The target, a DUF3592 domain-containing protein from Gammaproteobacteria: MLAIIFSSDAFAGYNANFDGKVKRVITYTYSTQILIEVENQPTSHPECTVFGLMVIDPDTPDNIRQLVLTRLMTAYATGEVVTIGYDNKGSCVNGRMKVFRVG

The starting design, a 64-residue minibinder: MSSSSSSSSEYTKEVMQELSDYIVKNAKKGNKKKIKKIKKLAEKYSETGDLEKFLKAVRKEIKS

The predicted pose of the binder on its target:
């Protein structure tokens, strides 16, 4: 029925969270993507098929991506627990779950 | 309108590499206060997305 909602603007982009310590942060010399591994990250998803690392969308504006990267590096270095926001229904990038929030 | 991508990309890469090295070194030395200062700068500038001010503040912190 009423289309669930509306896809219009999409809002938020994420609808689920988990908490964990950051175990890996990977950047690339040939891509703007940033991959991370976090404790307790989901190992199943209705649409995404590649597990083990989650992705900061390479299309994220550069200013935001560097600020998010910094937050991830500091969390990795201190061992603090972060809250990761992701979409448990979709939003895959090359098969990986996308990270929408690092709290 | 595609102006800002290339040149600021080089400066940004340089500062982010310096920052990565700084975080690793201070984590190995146990200087968590210094790392938390960087975290707070990232949180502060995340509200507006002002990367240039963030990078400037970070370089100042790394030098101190």
């Amino acid at each position: 029925m009423l289309a669930i909602i509306f896809s219009s603007d999409a809002f938020a982009g994420y609808n689920a969270n988990f908490d964990g310590k950051v175990k890996r942060v990977i950047t690339y010399t040939y891509s703007t993507q940033i991959l991370i591994e976090v404790e307790n990250q989901p190992t199943s998803h209705p649409e995404c098929t590649v597990f083990g690392l989650m992705v900061i969308d390479p299309d994220t504006p550069d200013n935001i991506r560097q600020l998010v990267l910094t937050r991830l590096m500091t969390a990795y270095a201190t061992g603090e627990v972060v809250t990761i926001g992701y979409d448990n229904k979709g939003s895959c990038v090359n098969g990986r779950m996308k990270v929408f929030r690092v709290g | 309108m595609s102006s800002s991508s290339s040149s600021s990309s080089e400066y940004t890469k340089e500062v982010m590499q310096e920052l990565s090295d700084y975080i690793v070194k201070n984590a190995k030395k146990g200087n968590k206060k210094k790392i938390k200062k960087i975290k707070k700068l990232a949180e502060k500038y995340s509200e507006t997305g002002d990367l240039e001010k963030f990078l400037k503040a970070v370089r100042k912190e790394i030098k101190s």

The site was a helical stretch of the target from Asn63 to Thr78, with Glu80 in the loop beyond. It combined the nonpolar Leu67, Leu69, Met73 and Ala77 with the polar Gln66, Thr70 and Thr74 and the charged Arg71. The binder lay against it with three helices and a connecting loop. All structures and outcomes here were computed, and none was measured.

Every swap was made in the binder. Each mutant was built from, and compared with, the parent sequence, meaning the best design up to that point.

## Mutant 1

I35V, S46Y and F54H together were predicted to be damaging. In the parent sequence, binder Ile35 lay against target Thr74, Ala77 and Thr78, Phe54 covered Leu67 and Thr70, and Ser46 only grazed Leu67. The mutant could not be placed reliably on the target. Trimming one nonpolar side chain, making another polar and adding a bulky ring may each have disturbed the fit.

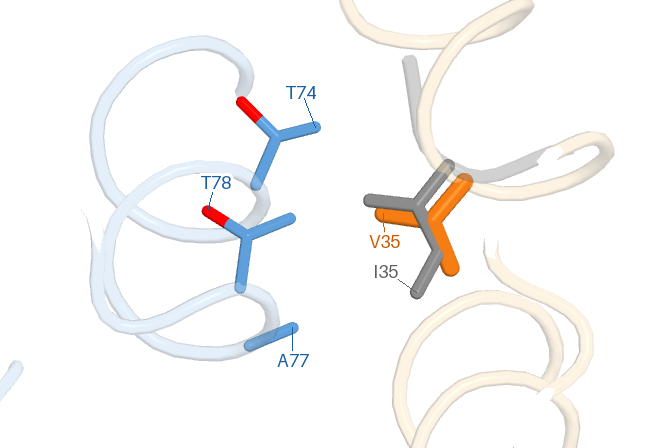
I35V near target Thr74, Ala77 and Thr78, with the old side chain in gray, the new one in orange and the target's residues in blue. Each close-up shows one of several predicted models, with close polar atoms joined by dashes; the discussion ignores those that don't recur across predictions.

## Mutant 2

Pairing M16L with F54V was expected to reduce affinity. Met16, on the binder's first helix, had rested on target Gln66 and Leu69, while Phe54 reached Leu67 and Thr70 from the third. No dependable binding arrangement emerged. Both replacements were still hydrophobic but shorter and branched, which suggested that reach and shape mattered.

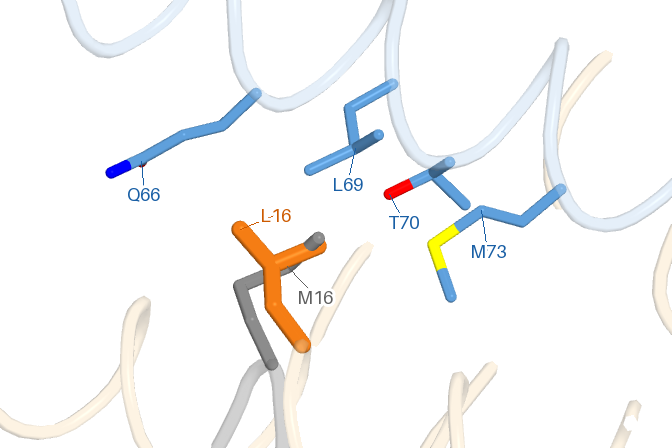
M16L beside target Gln66, Leu69, Thr70 and Met73.

## Mutant 3

The swaps I23L and A42L were predicted to be tolerated, with no clear gain, and were not kept. On the second helix, Leu42 extended alanine's contact with target Thr70 to Leu67 and Arg71. Leu23 held on to Met73 and added Thr74, and binder Met16 also reached Met73. However, binder Leu19 left Thr70, and Ile35 and Ile38 left Thr74, so the new packing may simply have offset the old.

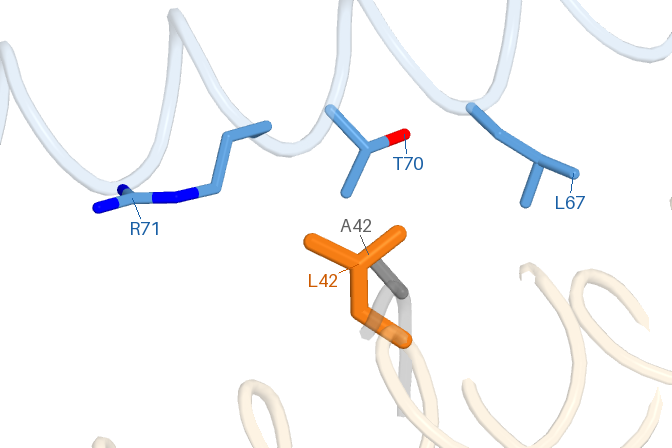
A42L with target Leu67, Thr70 and Arg71.

## Mutant 4

A mutant carrying T12L and G49A was predicted to be damaging. Binder Thr12 had touched target Gln66, and Gly49, in the loop between the second and third helices, had hydrogen-bonded to Asn63 through its backbone. The mutant's position on the target was uncertain. Glycine allows backbone angles that other residues resist, so alanine may have strained the loop, although the larger residue at 12 could also have been responsible.

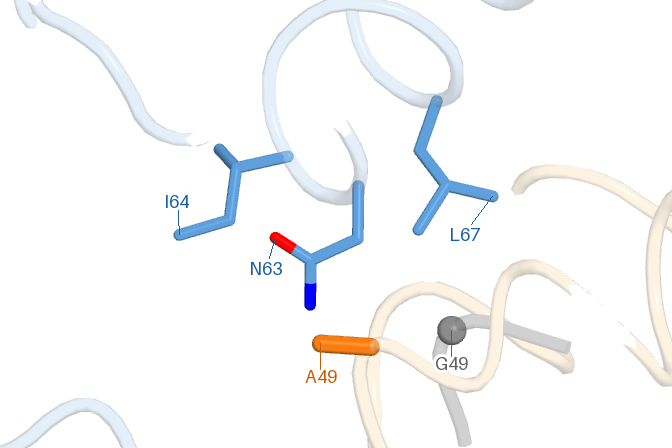
G49A near target Asn63, Ile64 and Leu67.

## Mutant 5

T12I, M16L and I23L, all in the first helix, were expected to reduce affinity. The original residues had lined up along target Gln66, Leu69 and Met73, and the modelling found no convincing complex for their replacements. Leu16 had now appeared in two weaker mutants, hinting that it suited the polar Gln66 poorly, but it was never tested alone.

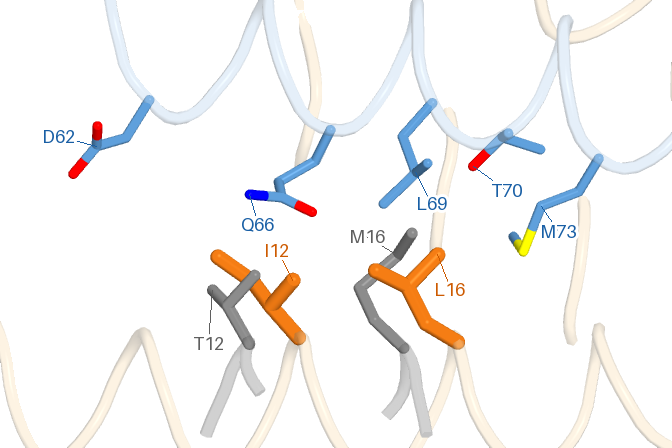
M16L and T12I alongside target Asp62, Gln66, Leu69, Thr70 and Met73.

## Mutant 6

The combination of L19R, I23Q and L51F was predicted to be damaging. Binder Leu19 and Ile23 had both leaned on target Met73, with Leu19 also on Thr70, while Leu51 sat against Asn63 and Gln66. The new contacts could not be established. Charged and polar groups are usually poor partners for methionine, and the ring at 51 may have been too bulky.

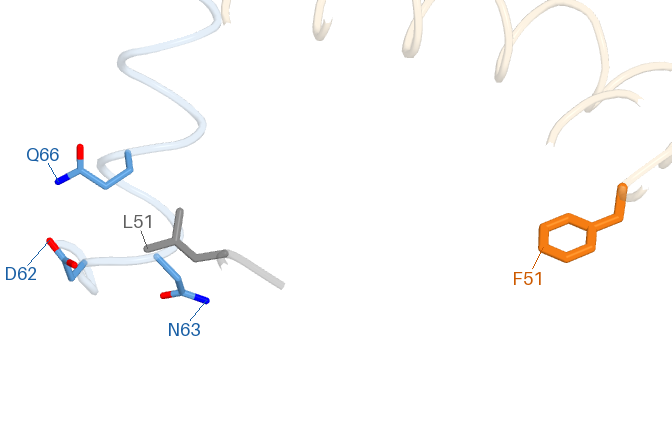
L51F, overlaid on the parent's pose, near target Asp62, Asn63 and Gln66.

## Mutant 7

K39T with F54H was predicted to be tolerated, leaving affinity about level, and the parent sequence stayed. Binder Lys39 had formed a salt bridge with target Glu80 but also sat near the like-charged Arg71. Thr39 gave up both the attraction and the repulsion, still touched Arg71 and hydrogen-bonded to Thr74. His54 retained the packing on Leu67 and Thr70 and added a hydrogen bond to Thr70. Histidine could therefore fit here, so it was probably not the sole problem in mutant 1.

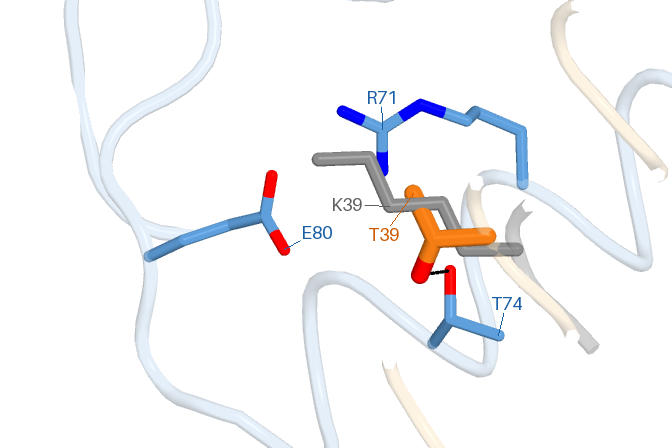
K39T among target Arg71, Thr74 and Glu80.

## Mutant 8

S4D and A42L were expected to enhance affinity greatly, and this mutant became the parent sequence. Leu42 again spanned target Leu67, Thr70 and Arg71, where alanine had reached only Thr70. Binder Ala27 picked up Thr78 and Leu51 picked up Leu67, while Thr12, Met16 and Leu19 lost their hold on Gln66, Leu69 and Met73, respectively.

Filling the space around position 42 was a plausible benefit, yet the same leucine had brought no net gain in mutant 3. Position 4 had no lasting contact as either serine or aspartate, so the contacts did not fully explain the difference.

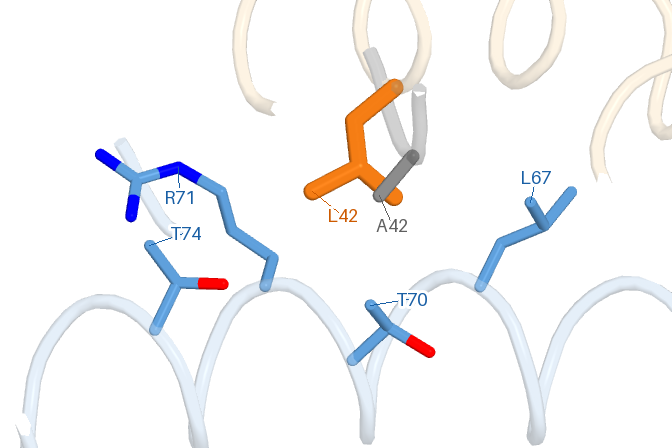
A42L facing target Leu67, Thr70, Arg71 and Thr74.

## Mutant 9

Introducing M16Q and E43D was predicted to be advantageous, and both swaps were carried forward. Binder Met16 by now only brushed target Gln66 and Thr70, whereas the amide of Gln16 hydrogen-bonded to both. Glu43 had made no stable contact, but the shorter Asp43 formed a salt bridge with Arg71.

Binder Lys39 also no longer sat close to Arg71, and Ile23 gained Ala77 as Ala27 slipped off Ala77 and Thr78. Better pairing of polar groups probably contributed, though the two swaps could not be credited separately.

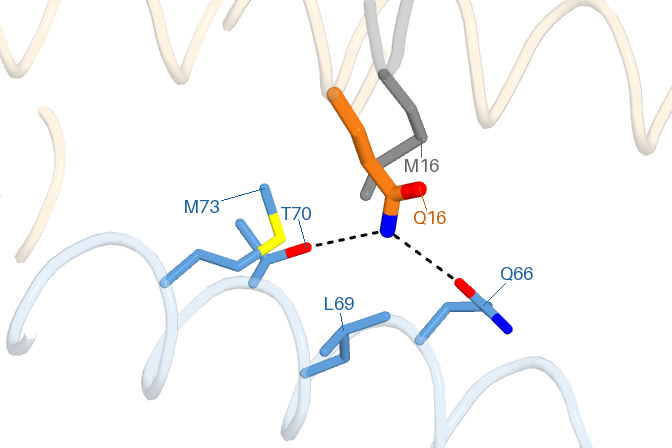
M16Q next to target Gln66, Leu69, Thr70 and Met73.

## Mutant 10

K39R plus L51S was predicted to be severely damaging. Binder Lys39 had been paired with target Glu80, and Leu51 had covered Asn63, Gln66 and Leu67. No trustworthy complex was obtained. Serine was probably too small and polar to replace that cover, and arginine, although still positive, may have fitted less well between Glu80 and Arg71.

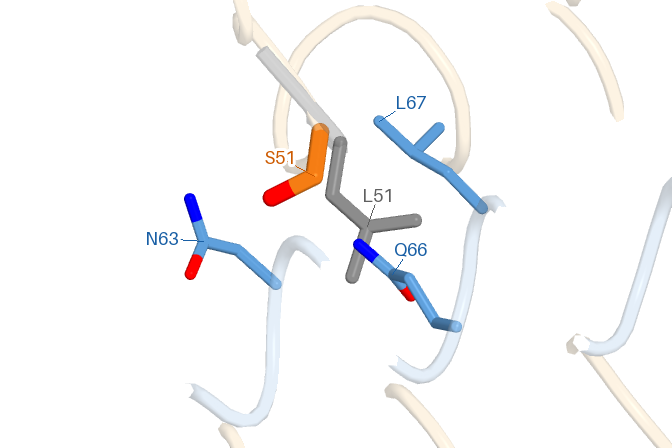
L51S by target Asn63, Gln66 and Leu67.

## Mutant 11

Together, K39H, L42Q and D50L were expected to reduce affinity sharply. In the parent sequence, binder Lys39 bridged to target Glu80, Leu42 lay on Thr70 and Arg71, and Asp50 skimmed Leu67 from the loop. The mutant had no well-defined placement. A mostly neutral histidine would weaken the charge pairing, and glutamine would put a polar group in the middle of the packing. The effect of Leu50 was unclear.

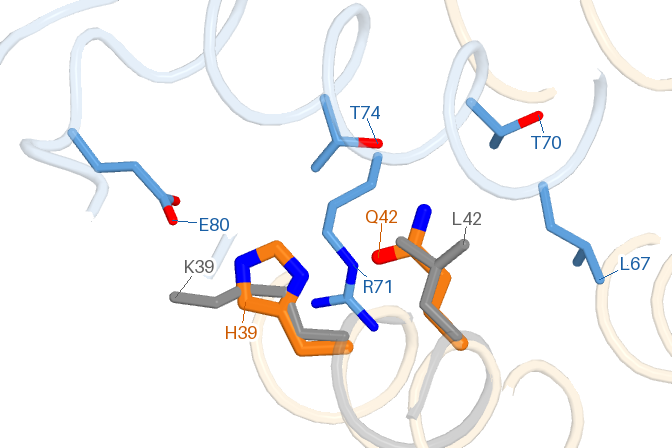
L42Q and K39H, overlaid on the parent's pose, with target Leu67, Thr70, Arg71, Thr74 and Glu80.

## Mutant 12

Q16E, K39R and F54Y were predicted to be highly damaging as a set. These conservative-looking swaps altered the binder's hydrogen bonds to target Gln66 and Thr70, its salt bridge to Glu80 and its ring on Leu67, and no reliable complex resulted. Unlike glutamine, charged glutamate cannot donate a hydrogen bond, while tyrosine adds a hydroxyl that needs room and a partner. Either could have hurt, as could Arg39.

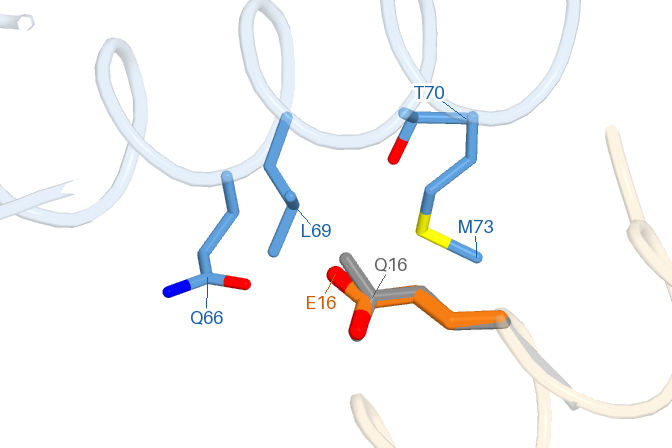
Q16E, overlaid on the parent's pose, near target Gln66, Leu69, Thr70 and Met73.

## Mutant 13

A large drop in affinity was expected from I23L with F54I. Binder Ile23 had by now settled on target Thr74 and Ala77, and Phe54 remained on Leu67 and Thr70. The mutant's binding arrangement was unresolved. Since Leu23 had been accommodated in mutant 3, suspicion fell more on Ile54, which, like valine before it, lacked a flat ring.

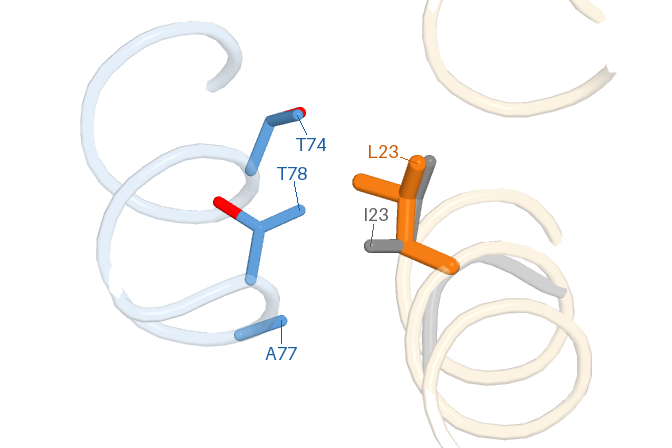
I23L, overlaid on the parent's pose, beside target Thr74, Ala77 and Thr78.

## Mutant 14

Combining S20M with I23L was expected to enhance affinity, and the result became the parent sequence. Binder Ser20 had scarcely reached target Met73, but the long, flexible Met20 lay across Met73, Tyr76 and Ala77. Leu23 kept isoleucine's contacts with Thr74 and Ala77. Elsewhere, binder Lys39 packed against Glu80 and Leu42 reached Thr74. Covering this largely nonpolar patch seemed the likeliest benefit, although S20M was not tested by itself.

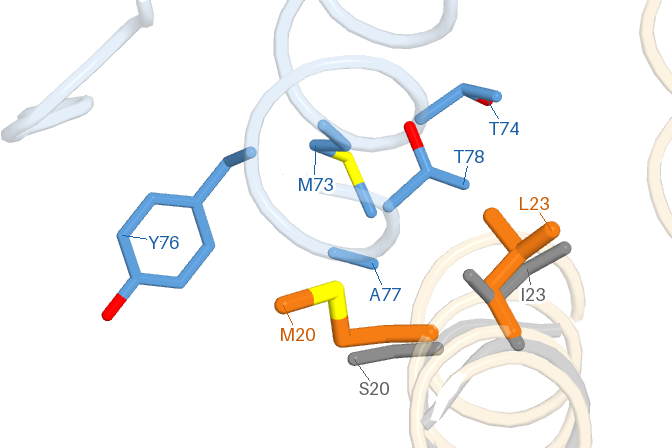
I23L and S20M with target Met73, Thr74, Tyr76, Ala77 and Thr78.

## Mutant 15

I38T and G49T were predicted to be strongly damaging. Thr38 lost isoleucine's faint contact with target Thr74. Thr49 preserved the backbone hydrogen bond to Asn63 and added packing on Ile64, and binder Thr48 reached Leu67. Meanwhile, Met20 came off Tyr76 and Leu42 off Thr70. These modest shifts hardly accounted for so large a setback. Strain in the loop, or poorer packing within the binder at 38, may have contributed.

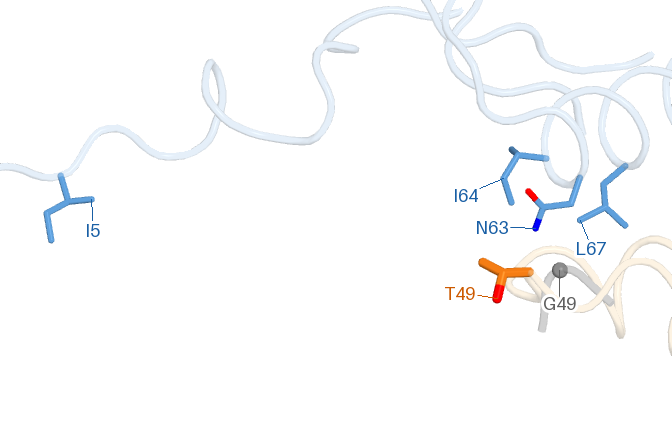
G49T near target Ile5, Asn63, Ile64 and Leu67.

## Mutant 16

The swaps Q16T, E47Y and F54Y were expected to reduce affinity substantially. Binder Gln16 had hydrogen-bonded to target Gln66 and Thr70 and touched Met73, Phe54 had rested on Leu67 and Thr70, and Glu47 had no regular partner. The complex could not be modelled with confidence. Threonine was probably too short to reproduce glutamine's bonds, and Tyr54 was again a possible cause.

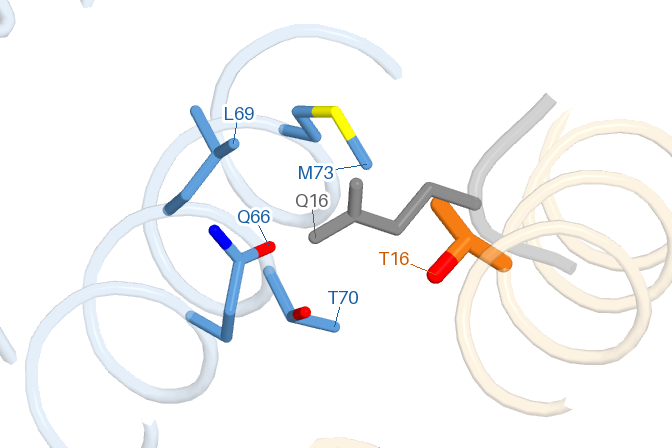
Q16T alongside target Gln66, Leu69, Thr70 and Met73.

## Mutant 17

M1G, S7L and A27K were predicted to be advantageous, and all three were kept. Binder Ala27 had only just met target Ala77 and Thr78, whereas Lys27 packed on Thr78, presumably through its long hydrocarbon stem. Met20 lost its contact with Tyr76. Positions 1 and 7 had no persistent target contact before or after, so any contribution from them was probably indirect.

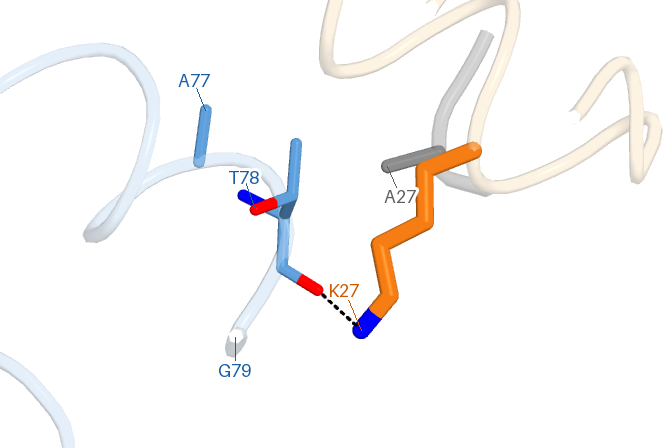
A27K beside target Ala77, Thr78 and Gly79.

## The final design and what the target favored

Mutant 17 was the best design overall: GSSDSSLSSEYTKEVQQELMDYLVKNKKKGNKKKIKKIKKLLDKYSETGDLEKFLKAVRKEIKS

It carried M1G, S4D, S7L, M16Q, S20M, I23L, A27K, A42L and E43D. Its interface was modelled with confidence, and it was predicted to bind far better than the starting design.

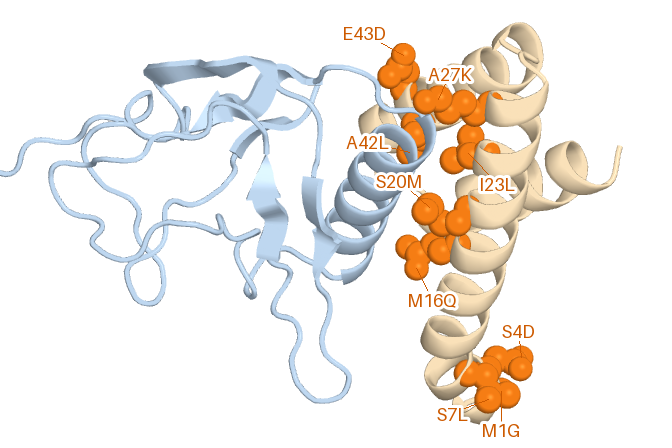
The whole final complex, with the target in pale blue, the binder in pale orange and the side chains that differ from the start as orange spheres.

The predictions favored nonpolar packing along the target helix. At its center, binder Leu42 covered target Thr70, Arg71 and Thr74, and Phe54 lay on Leu67 and Thr70. Toward one end, Leu51 covered Asn63, Gln66 and Leu67, with Thr12 also on Gln66. Toward the other, Met20 and Leu23 covered Met73, Thr74 and Ala77, while Lys27 and Ile35 met Thr78.

They also favored polar partners of suitable length and charge: glutamine at binder position 16 for target Gln66 and Thr70, aspartate at 43 for Arg71, and lysine at 39 for Glu80. Glycine at 49 suited the loop whose backbone bonded to Asn63. Threonine at 39 and histidine at 54 were tolerated together in an early parent sequence.

Because swaps always came in groups, the warnings were tentative. The predictions disfavored mutants with valine, isoleucine or tyrosine at 54; leucine, glutamate or threonine at 16; arginine or histidine at 39; serine or phenylalanine at 51; and alanine or threonine at 49. They likewise argued against polar or charged replacements at the binder's packing positions 19, 23, 38 and 42.